# Substitutions at the interface of a nanobody and an Ltp-like domain protein

The target was the putative host cell surface-exposed lipoprotein Ltp-like HTH region domain-containing protein of Microlunatus sp. Gsoil 973.

Target sequence, possibly a single domain: MGGMSKKGLIDQLSSPYGEGFDRADAKFAVNHITVNWNHQAALSAESYLEMGGMSESALIDQLHSPYGEQFTLKQARYGAHYAYTHH

Starting nanobody sequence: QVQLVESGGGLVQAGGSLRLSCAASRSDVTLELMGWYRQAPGKQRELVADIKRLGRTRYADSVKGRFTIARDNAKNTAYLQMNSLKPEDTAVYYCNAKALIDGVQDLWGQGTQVTVSS

Predicted complex (target, then binder):
């Protein structure tokens, strides 16, 4: 449903509890695909807004959190702002 | 404060099923990652499964295909459906949640015994 951050995808691919790929291979693969990470952050932000009201600052925190979506702060700000202005 | 209330453990024969539940004592708290760890006597605690708030899951290799984790965000509750249980699954299962309360707080349940007899 929601988007996935670069770090989140690398972690999912390389975690023994995820796909279990070697971390260097996962980083290589993810760094060589074309993805609009800002758009992924917007998709994630929209998913969070669908679950209930959140302030834009709370949404940024959720998108950036290491236990949330793990977007960079710049991507989290972009995604949260986009979701608030386009929903 | 916020507590995790666990239920669903017990004694079951090999091949059987159990469903564990873990609910936060308050619904107005944001829970990020939720999951279960287990610890058998004399063993180190290990992650069994976890689930992010938007539903992405991870599983230990030893339980993939047999266990399913799910969550209901409206109820701040996670569920672990445990099928095809084996004696090796015998352990105390601990619910864990990362709560967003004045920064990130680690919450742990009291633990639920699961015993799988042969």
């Amino acid at each position: 449903m929601g988007g996935m951050s670069k770090k989140g995808l690398i972690d999912q691919l390389s975690s023994p509890y995820g796909e279990g790929f070697d971390r260097a291979d996962a980083k290589f693969a993810v760094n060589h695909i074309t993805v609009n990470w800002n758009h992924q952050a917007a998709l994630s932000a929209e998913s969070y807004l669908e679950m209930g009201g959140m302030s834009e600052s709370a949404l940024i925190d959720q998108l950036h959190s290491p236990y949330g979506e793990q977007f960079t702060l710049k991507q989290a700000r972009y995604g949260a702002h986009y979701a608030y202005t386009h929903h | 404060q916020v507590q995790l209330v666990e239920s669903g453990g017990g004694l079951v024969q090999a091949g059987g099923s159990l469903r564990l539940s873990c609910a936060a004592s308050r619904s107005d708290v944001t829970l990020e990652l939720m999951g279960w760890y287990r610890q058998a006597p004399g063993k180190q605690r290990e992650l069994v499964a976890d689930i992010k708030r938007l539903g992405r899951t991870r599983y230990a290799d030893s339980v993939k295909g047999r266990f399913t984790i799910a969550r209901d965000n409206a109820k701040n509750t996670a569920y672990l459906q445990m099928n095809s249980l084996k004696p090796e699954d015998t352990a105390v299962y601990y619910c864990n949640a990362k709560a967003l309360i004045d920064g990130v707080q680690d919450l742990w349940g009291q633990g639920t015994q699961v015993t799988v007899s042969s």

All structures and effects on binding described here were computed, and none was measured.

## The CDR2 strand and neighbouring loops

The first mutant changed binder tyrosine 59 to tryptophan in CDR2 (numbering is sequential along each chain). The modelled interaction became weaker than in the starting design, which remained the incumbent, or best design so far. Tyr59 had formed a backbone-to-backbone hydrogen bond with target Tyr17, whereas the mutant could not be placed reliably. Tryptophan has the same backbone groups, so that bond alone did not explain the result.

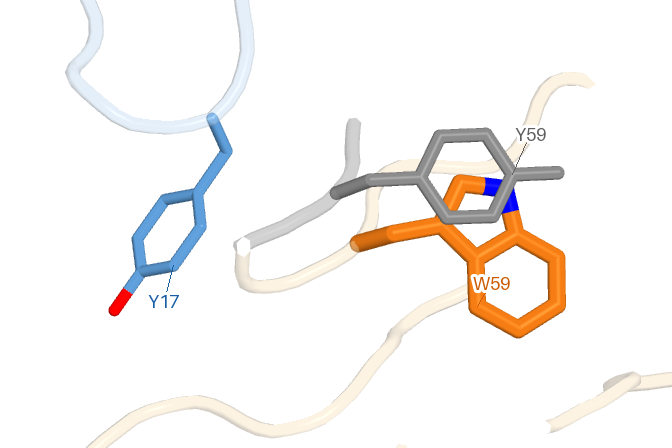
Binder tyrosine 59 to tryptophan beside target Tyr17, with the old side chain in gray, the new one in orange and the target residue in blue. Throughout, dashed lines are the polar contacts of just the one model drawn; only those that persist from model to model count as bonds in the text.

Glutamate 32 to tyrosine in CDR1 was next combined with leucine 54 to isoleucine in CDR2, and the modelled interface deteriorated. Glu32 had hydrogen-bonded to target Gln62 and Ser65, while Leu54 lay against target Ser47, Tyr48, Met51 and Glu69. No dependable complex emerged to show whether the bulky ring or the altered branching was responsible.

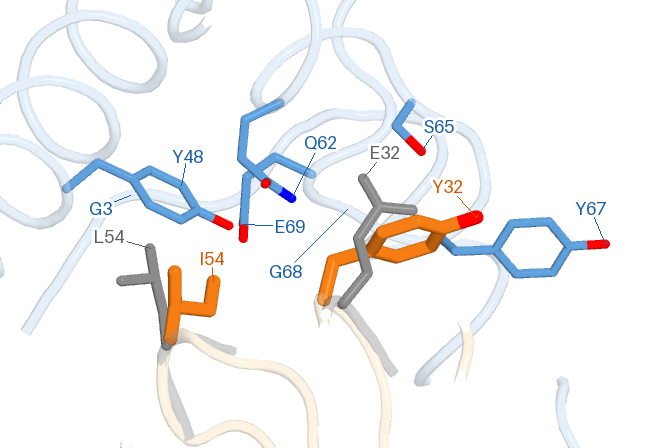
Leucine 54 to isoleucine and glutamate 32 to tyrosine, overlaid on the earlier pose near target Tyr48, Gln62 and Tyr67.

Changing glutamate 32 to aspartate, arginine 56 to valine and lysine 98 to arginine weakened the modelled interaction. In the incumbent, Arg56 of CDR2 hydrogen-bonded to the backbone of target Gly2 and Gly3, and Lys98 of CDR3 rested on target Tyr67. A valine side chain cannot make such bonds, but the mutant's position was uncertain and no substitution could be singled out.

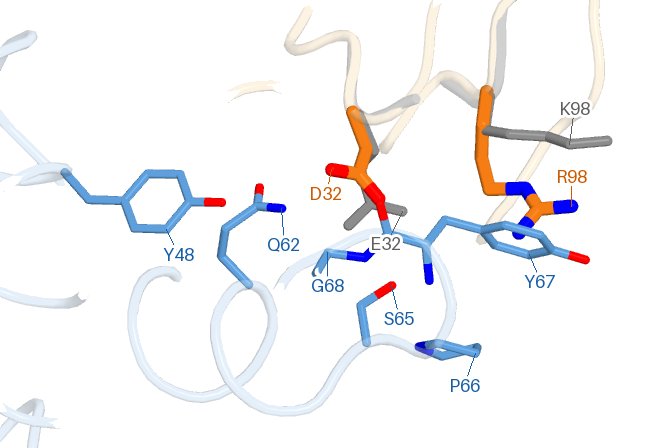
Glutamate 32 to aspartate and lysine 98 to arginine, overlaid on the earlier pose near target Gln62, Ser65 and Tyr67.

## CDR1 and the tip of CDR2

With threonine 30 to asparagine in CDR1 and arginine 53 to proline in CDR2, the modelled interface improved greatly, and this mutant became the incumbent. Thr30 had only grazed target Gln62, and Asn30 also reached lightly toward target Met54 and Ala58. Pro53 kept the arginine's contact with target Tyr48 but gave up its packing against Met51 and its hydrogen bond to Gln62.

Elsewhere, binder Leu33 gained a backbone-to-backbone hydrogen bond with target Tyr67, and binder Arg56 lost its bond to target Gly2. Proline restricts the backbone and may have held the loop in a suitable shape, although neither substitution was tested alone.

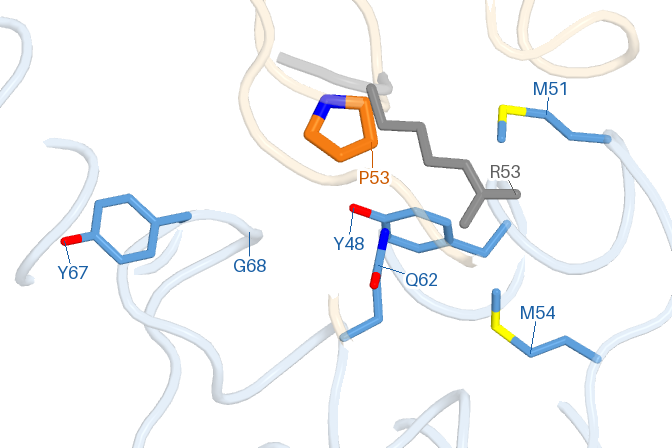
Arginine 53 to proline, with target Tyr48, Met51 and Gln62.

The following mutant paired glutamate 32 to aspartate with leucine 54 to serine. Its modelled interaction was much weaker, and it had no reliable placement. Leu54 had covered target Ser44, Ser47, Tyr48, Met51 and Glu69, a surface that a small polar serine would probably leave exposed. Shortening residue 32, which had bonded to target Ser65, may also have contributed.

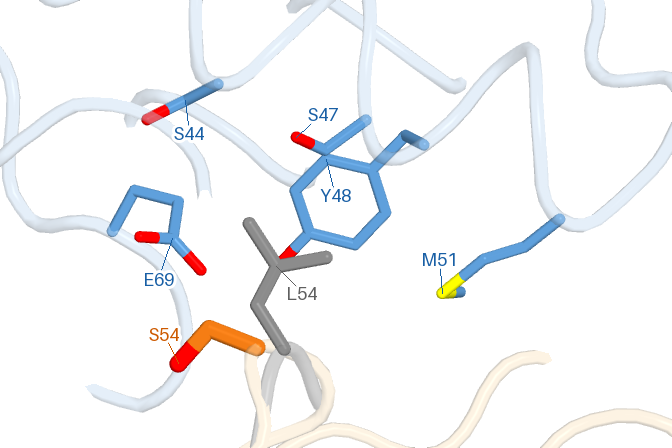
Leucine 54 to serine, superimposed on the earlier pose beside target Ser47, Tyr48, Met51 and Glu69.

When glutamate 32 to serine, leucine 54 to valine and tyrosine 59 to glutamate were made together, the modelled interface deteriorated sharply. The original residues had met the target around Ser65, Tyr48 and Tyr17, respectively, and no trustworthy arrangement was found for their replacements. Valine may have been too short to reproduce the leucine's packing, but its effect was not separable.

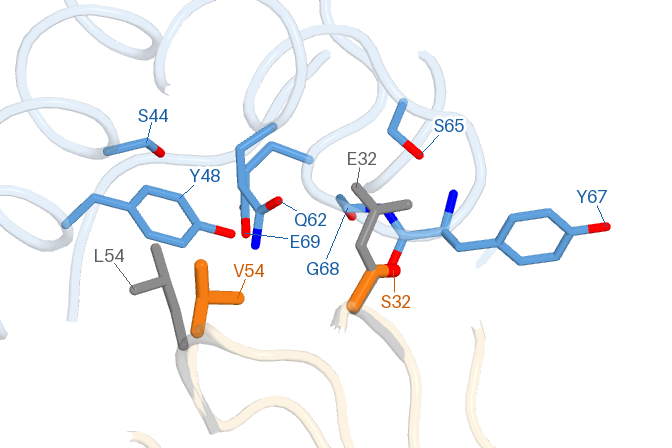
Leucine 54 to valine and glutamate 32 to serine, superimposed on the earlier pose near target Tyr48, Ser65 and Tyr67.

Proline 53 to phenylalanine, made alone, gave a weaker modelled interaction. The ring retained contact with target Tyr48 and added Met51, but binder Glu32 no longer lay against target Gln62, and framework Asn73 lost target Met51. The extra bulk, or the loss of proline's rigidity, may have disturbed the surrounding fit.

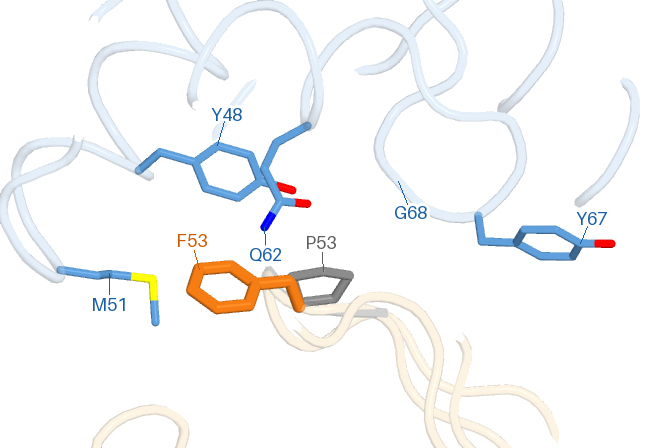
Proline 53 to phenylalanine, with target Tyr48, Met51 and Gln62.

Leucine 33 to valine, leucine 54 to aspartate and arginine 58 to proline together made the modelled interaction far weaker. Leu33 had engaged target Tyr67 and Arg58 had leaned on target Tyr17, while the mutant's contacts could not be assigned. Aspartate would bring a negative charge near target Glu69, and proline could distort the CDR2 strand, so several explanations were plausible.

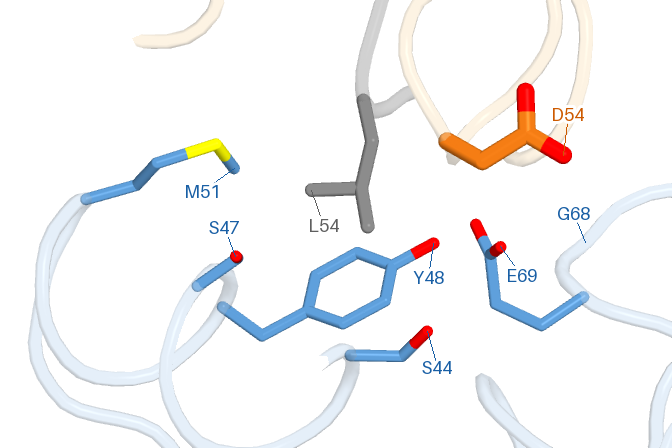
Leucine 54 to aspartate, laid over the earlier pose beside target Tyr48, Met51 and Glu69.

Glutamate 32 to serine was then made alone. The modelled interface improved, and the substitution was carried forward. Glu32 had hydrogen-bonded to target Ser65, whereas Ser32 bonded to target Gln62 and the backbone of Tyr67 and Gly68, while still lying against Tyr67. Binder Asn30 also gained hydrogen bonds to target Gln62 and the Ala58 backbone.

The small hydroxyl side chain probably let CDR1 settle more closely. This apparently outweighed the loss of binder Leu33's backbone bond to target Tyr67 and of packing by binder Leu47 and Leu54 on target Tyr17 and Ser44, respectively. In the earlier triple mutant, the accompanying substitutions had evidently masked serine's benefit.

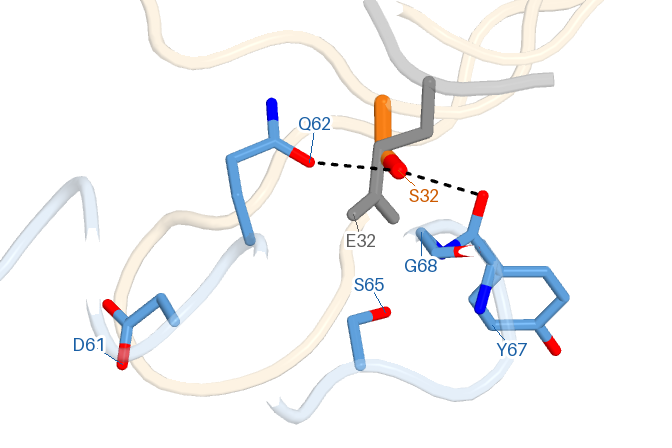
Glutamate 32 to serine, with target Gln62, Ser65, Tyr67 and Gly68.

The new incumbent received leucine 33 to tyrosine, leucine 54 to proline and arginine 58 to leucine. The modelled interface deteriorated severely, leaving no credible binding orientation. Side chains that had rested on target Tyr67, Tyr48 and Tyr17 were all replaced at once, so the loss could not be localized.

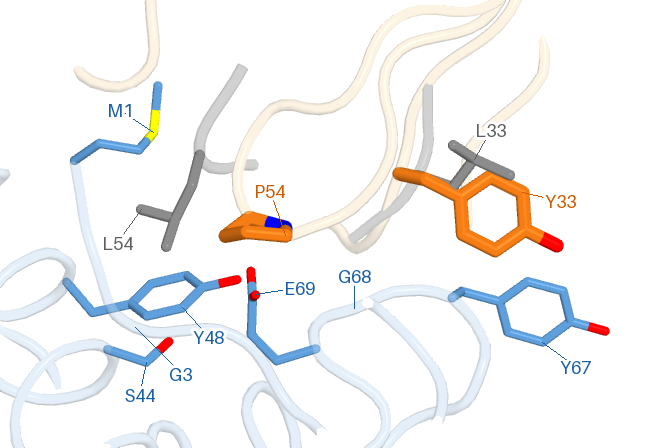
Leucine 54 to proline and leucine 33 to tyrosine, laid over the earlier pose near target Tyr48, Tyr67 and Glu69.

## The target surfaces around Tyr17 and Gln62

Changing arginine 58 to lysine left the modelled interaction essentially unchanged, and the incumbent was retained. Lysine lay against target Tyr17 as arginine had, although binder Lys52 lost its hydrogen bond to target Gln70. Either long, positively charged side chain appeared to suit the aromatic ring.

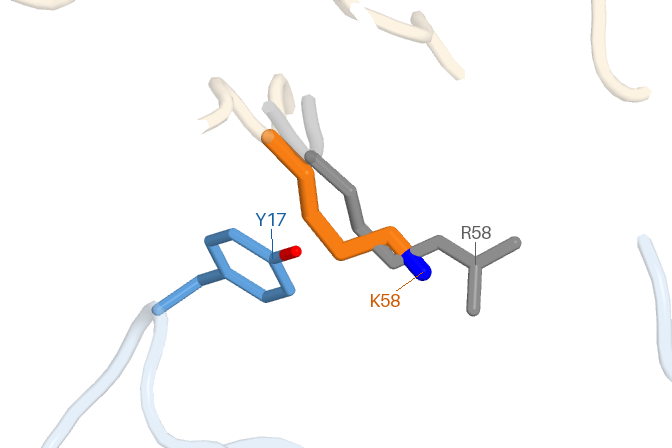
Arginine 58 to lysine, beside target Tyr17.

A mutant carrying serine 32 to aspartate, proline 53 to tyrosine and leucine 100 to isoleucine had a much weaker modelled interaction. Asp32 bonded to target Ser65 and the Gly68 backbone but lacked serine's bonds to Gln62 and Tyr67, and binder Asn30 lost its hydrogen bonds. Tyr53 reached target Met54 as well as Tyr48. In CDR3, Leu100 had touched target Asp61, Gln62 and Ser65, of which Ile100 kept only Asp61. The combined withdrawal from Gln62 was a likely cause.

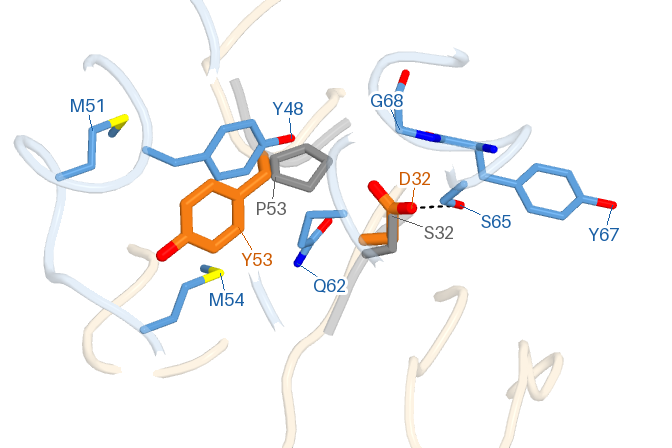
Serine 32 to aspartate and proline 53 to tyrosine, with target Tyr48, Met54, Gln62 and Ser65.

After the single substitution of serine 32 to isoleucine, the modelled interface deteriorated greatly. The nanobody adopted a different pose, with residue 32 against target Leu9 and Ile33. A branched hydrocarbon cannot replace serine's side-chain hydrogen bonds and probably fitted poorly at the original polar site.

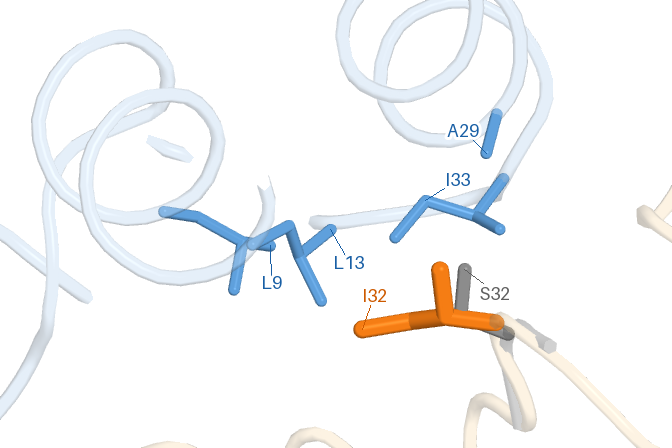
Serine 32 to isoleucine, with the old binder overlaid on the new pose near target Leu9, Leu13, Ala29 and Ile33.

Asparagine 30 to serine, leucine 33 to isoleucine and lysine 98 to leucine jointly produced a far weaker modelled interaction. Asn30 had bonded to target Ala58 and Gln62, and both Leu33 and Lys98 had contacted target Tyr67. Either patch might have suffered, but the predicted complex was too uncertain to tell.

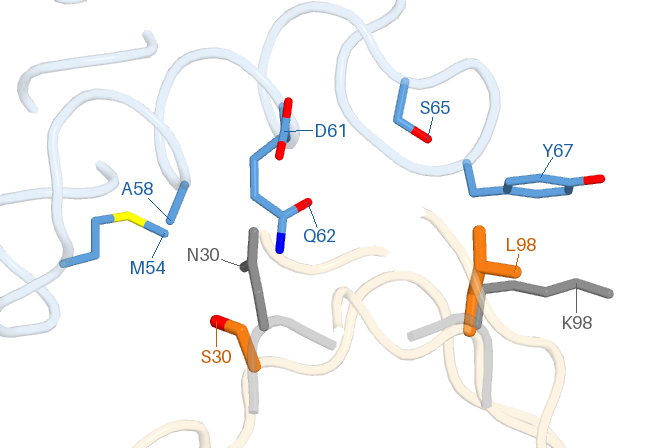
Asparagine 30 to serine and lysine 98 to leucine, overlaid on the earlier pose near target Ala58, Gln62 and Tyr67.

Adjacent CDR2 residues were changed next: threonine 57 to isoleucine, arginine 58 to lysine and tyrosine 59 to methionine. The modelled interaction grew stronger, and all three entered the incumbent. Both before and after, residue 57 had no persistent target contact, residue 58 rested on target Tyr17, and residue 59 only brushed it. The contacts therefore did not explain the gain. Lysine alone had been neutral, which suggested a role for the other substitutions or for the combination.

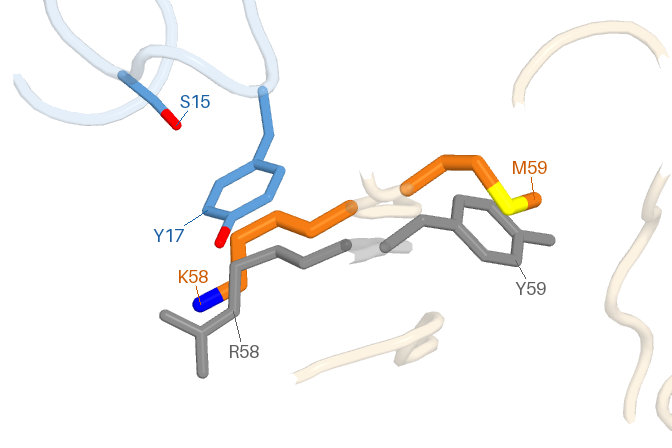
Arginine 58 to lysine and tyrosine 59 to methionine, with target Ser15 and Tyr17.

## The target helices bearing Tyr48 and Gln62

With leucine 31 to phenylalanine, leucine 33 to threonine and leucine 54 to arginine, the modelled interface deteriorated sharply. Residue 31 kept its backbone hydrogen bond to target Gln62, and Thr33 exchanged packing on target Tyr67 for a bond to its backbone. Arg54 formed a salt bridge with target Glu69 and hydrogen bonds to Ser44 and the Gly3 backbone, but lacked leucine's contact with Met51.

Binder Asn73 also lost target Met51, binder Asn30 its packing on target Gln62, and binder Lys52 its bond to target Gln70. The new polar contacts, which carry a cost in displaced water, apparently did not compensate.

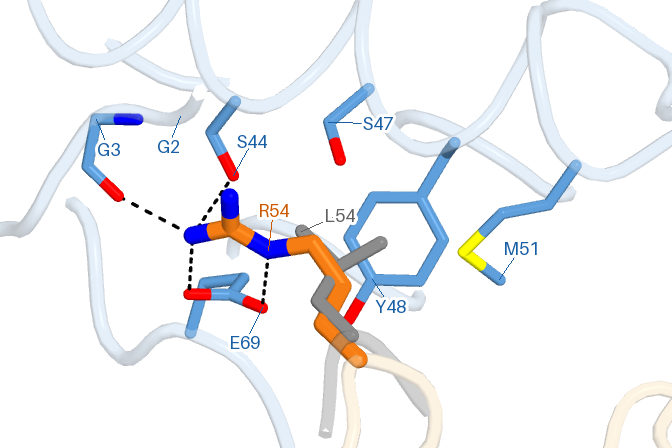
Leucine 54 to arginine, with target Gly3, Ser44, Tyr48, Met51 and Glu69.

Serine 32 to leucine, lysine 58 to asparagine and glutamine 105 to arginine weakened the modelled interaction greatly, and the mutant could not be positioned with confidence. Gln105 in CDR3 had made no lasting target contact. Removing the Ser32 hydroxyl or shortening the side chain on target Tyr17 thus seemed the likelier cause, the former being consistent with the isoleucine result at position 32.

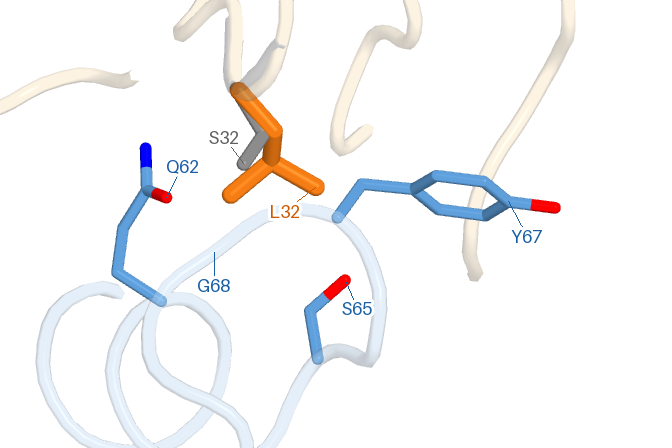
Serine 32 to leucine, superimposed on the earlier pose beside target Gln62, Ser65, Tyr67 and Gly68.

Leucine 54 to serine, now made alone, left the modelled interaction much weaker. Where leucine had fitted against target Ser47, Tyr48, Met51 and Glu69, serine merely skimmed Tyr48 and Glu69, and binder Asn30 lost its packing on target Gln62. Binder Arg56 gained a salt bridge with target Glu69, and framework Lys64 reached target Tyr17. That these gains were insufficient pointed to the importance of nonpolar packing at position 54.

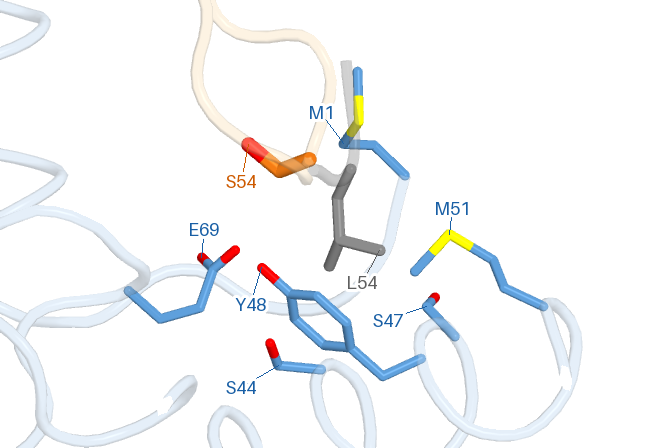
Leucine 54 to serine, with target Ser47, Tyr48, Met51 and Glu69.

When asparagine 30 to serine was examined separately, the modelled interface deteriorated. Asn30 had lain against target Ala58 and Gln62 and hydrogen-bonded to both, while serine made only glancing contact. The longer amide, able to donate and accept hydrogen bonds, seemed better suited to spanning these helical residues.

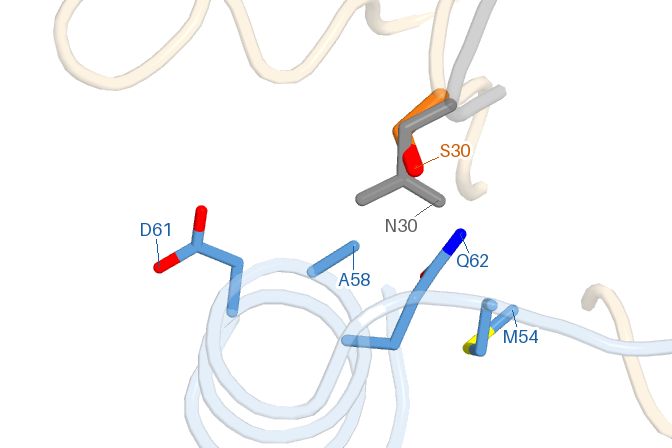
Asparagine 30 to serine, with target Met54, Ala58, Asp61 and Gln62.

## The interface as a whole

The best design overall carried threonine 30 to asparagine, glutamate 32 to serine, arginine 53 to proline, threonine 57 to isoleucine, arginine 58 to lysine and tyrosine 59 to methionine. Its modelled interface was greatly improved over the start and was predicted with confidence.

Final nanobody sequence: QVQLVESGGGLVQAGGSLRLSCAASRSDVNLSLMGWYRQAPGKQRELVADIKPLGRIKMADSVKGRFTIARDNAKNTAYLQMNSLKPEDTAVYYCNAKALIDGVQDLWGQGTQVTVSS

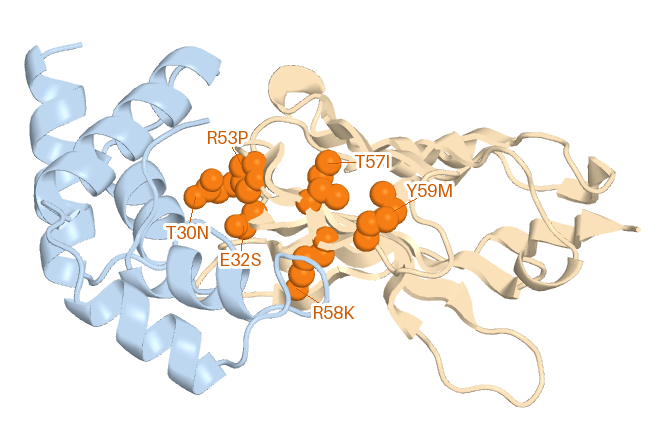
The whole final complex, with the target in pale blue, the binder in pale orange and the side chains that differ from the start as orange spheres.

The predictions favored compact polar side chains in CDR1, with Asn30 bonding to target Ala58 and Gln62, and Ser32 to target Gln62 and the backbone of Tyr67 and Gly68. At the CDR2 tip they favored nonpolar packing, with Pro53 on target Tyr48 and Leu54 across target Ser47, Tyr48, Met51 and Glu69. Either lysine or arginine served at binder position 58 against target Tyr17, while Ile57 and Met59 were supported only as part of a combination.

Several unchanged binder residues completed the interface, although none was varied alone. Leu33, Lys98 and Val104 lay against target Tyr67, and Leu100 against target Asp61, Gln62 and Ser65. The Leu31 backbone bonded to target Gln62, Lys52 bonded to target Gly68 and Gln70, and Asn73 touched target Met51.

The predictions disfavored isoleucine at binder position 32, phenylalanine at 53, tryptophan at 59 and serine at 30 or 54, as well as every mutant that replaced Leu33 or Leu54. Overall, they favored preserving the hydrogen bonds around target Gln62 and the packing on target Tyr48 and Tyr67 over adding bulk or salt bridges at their expense.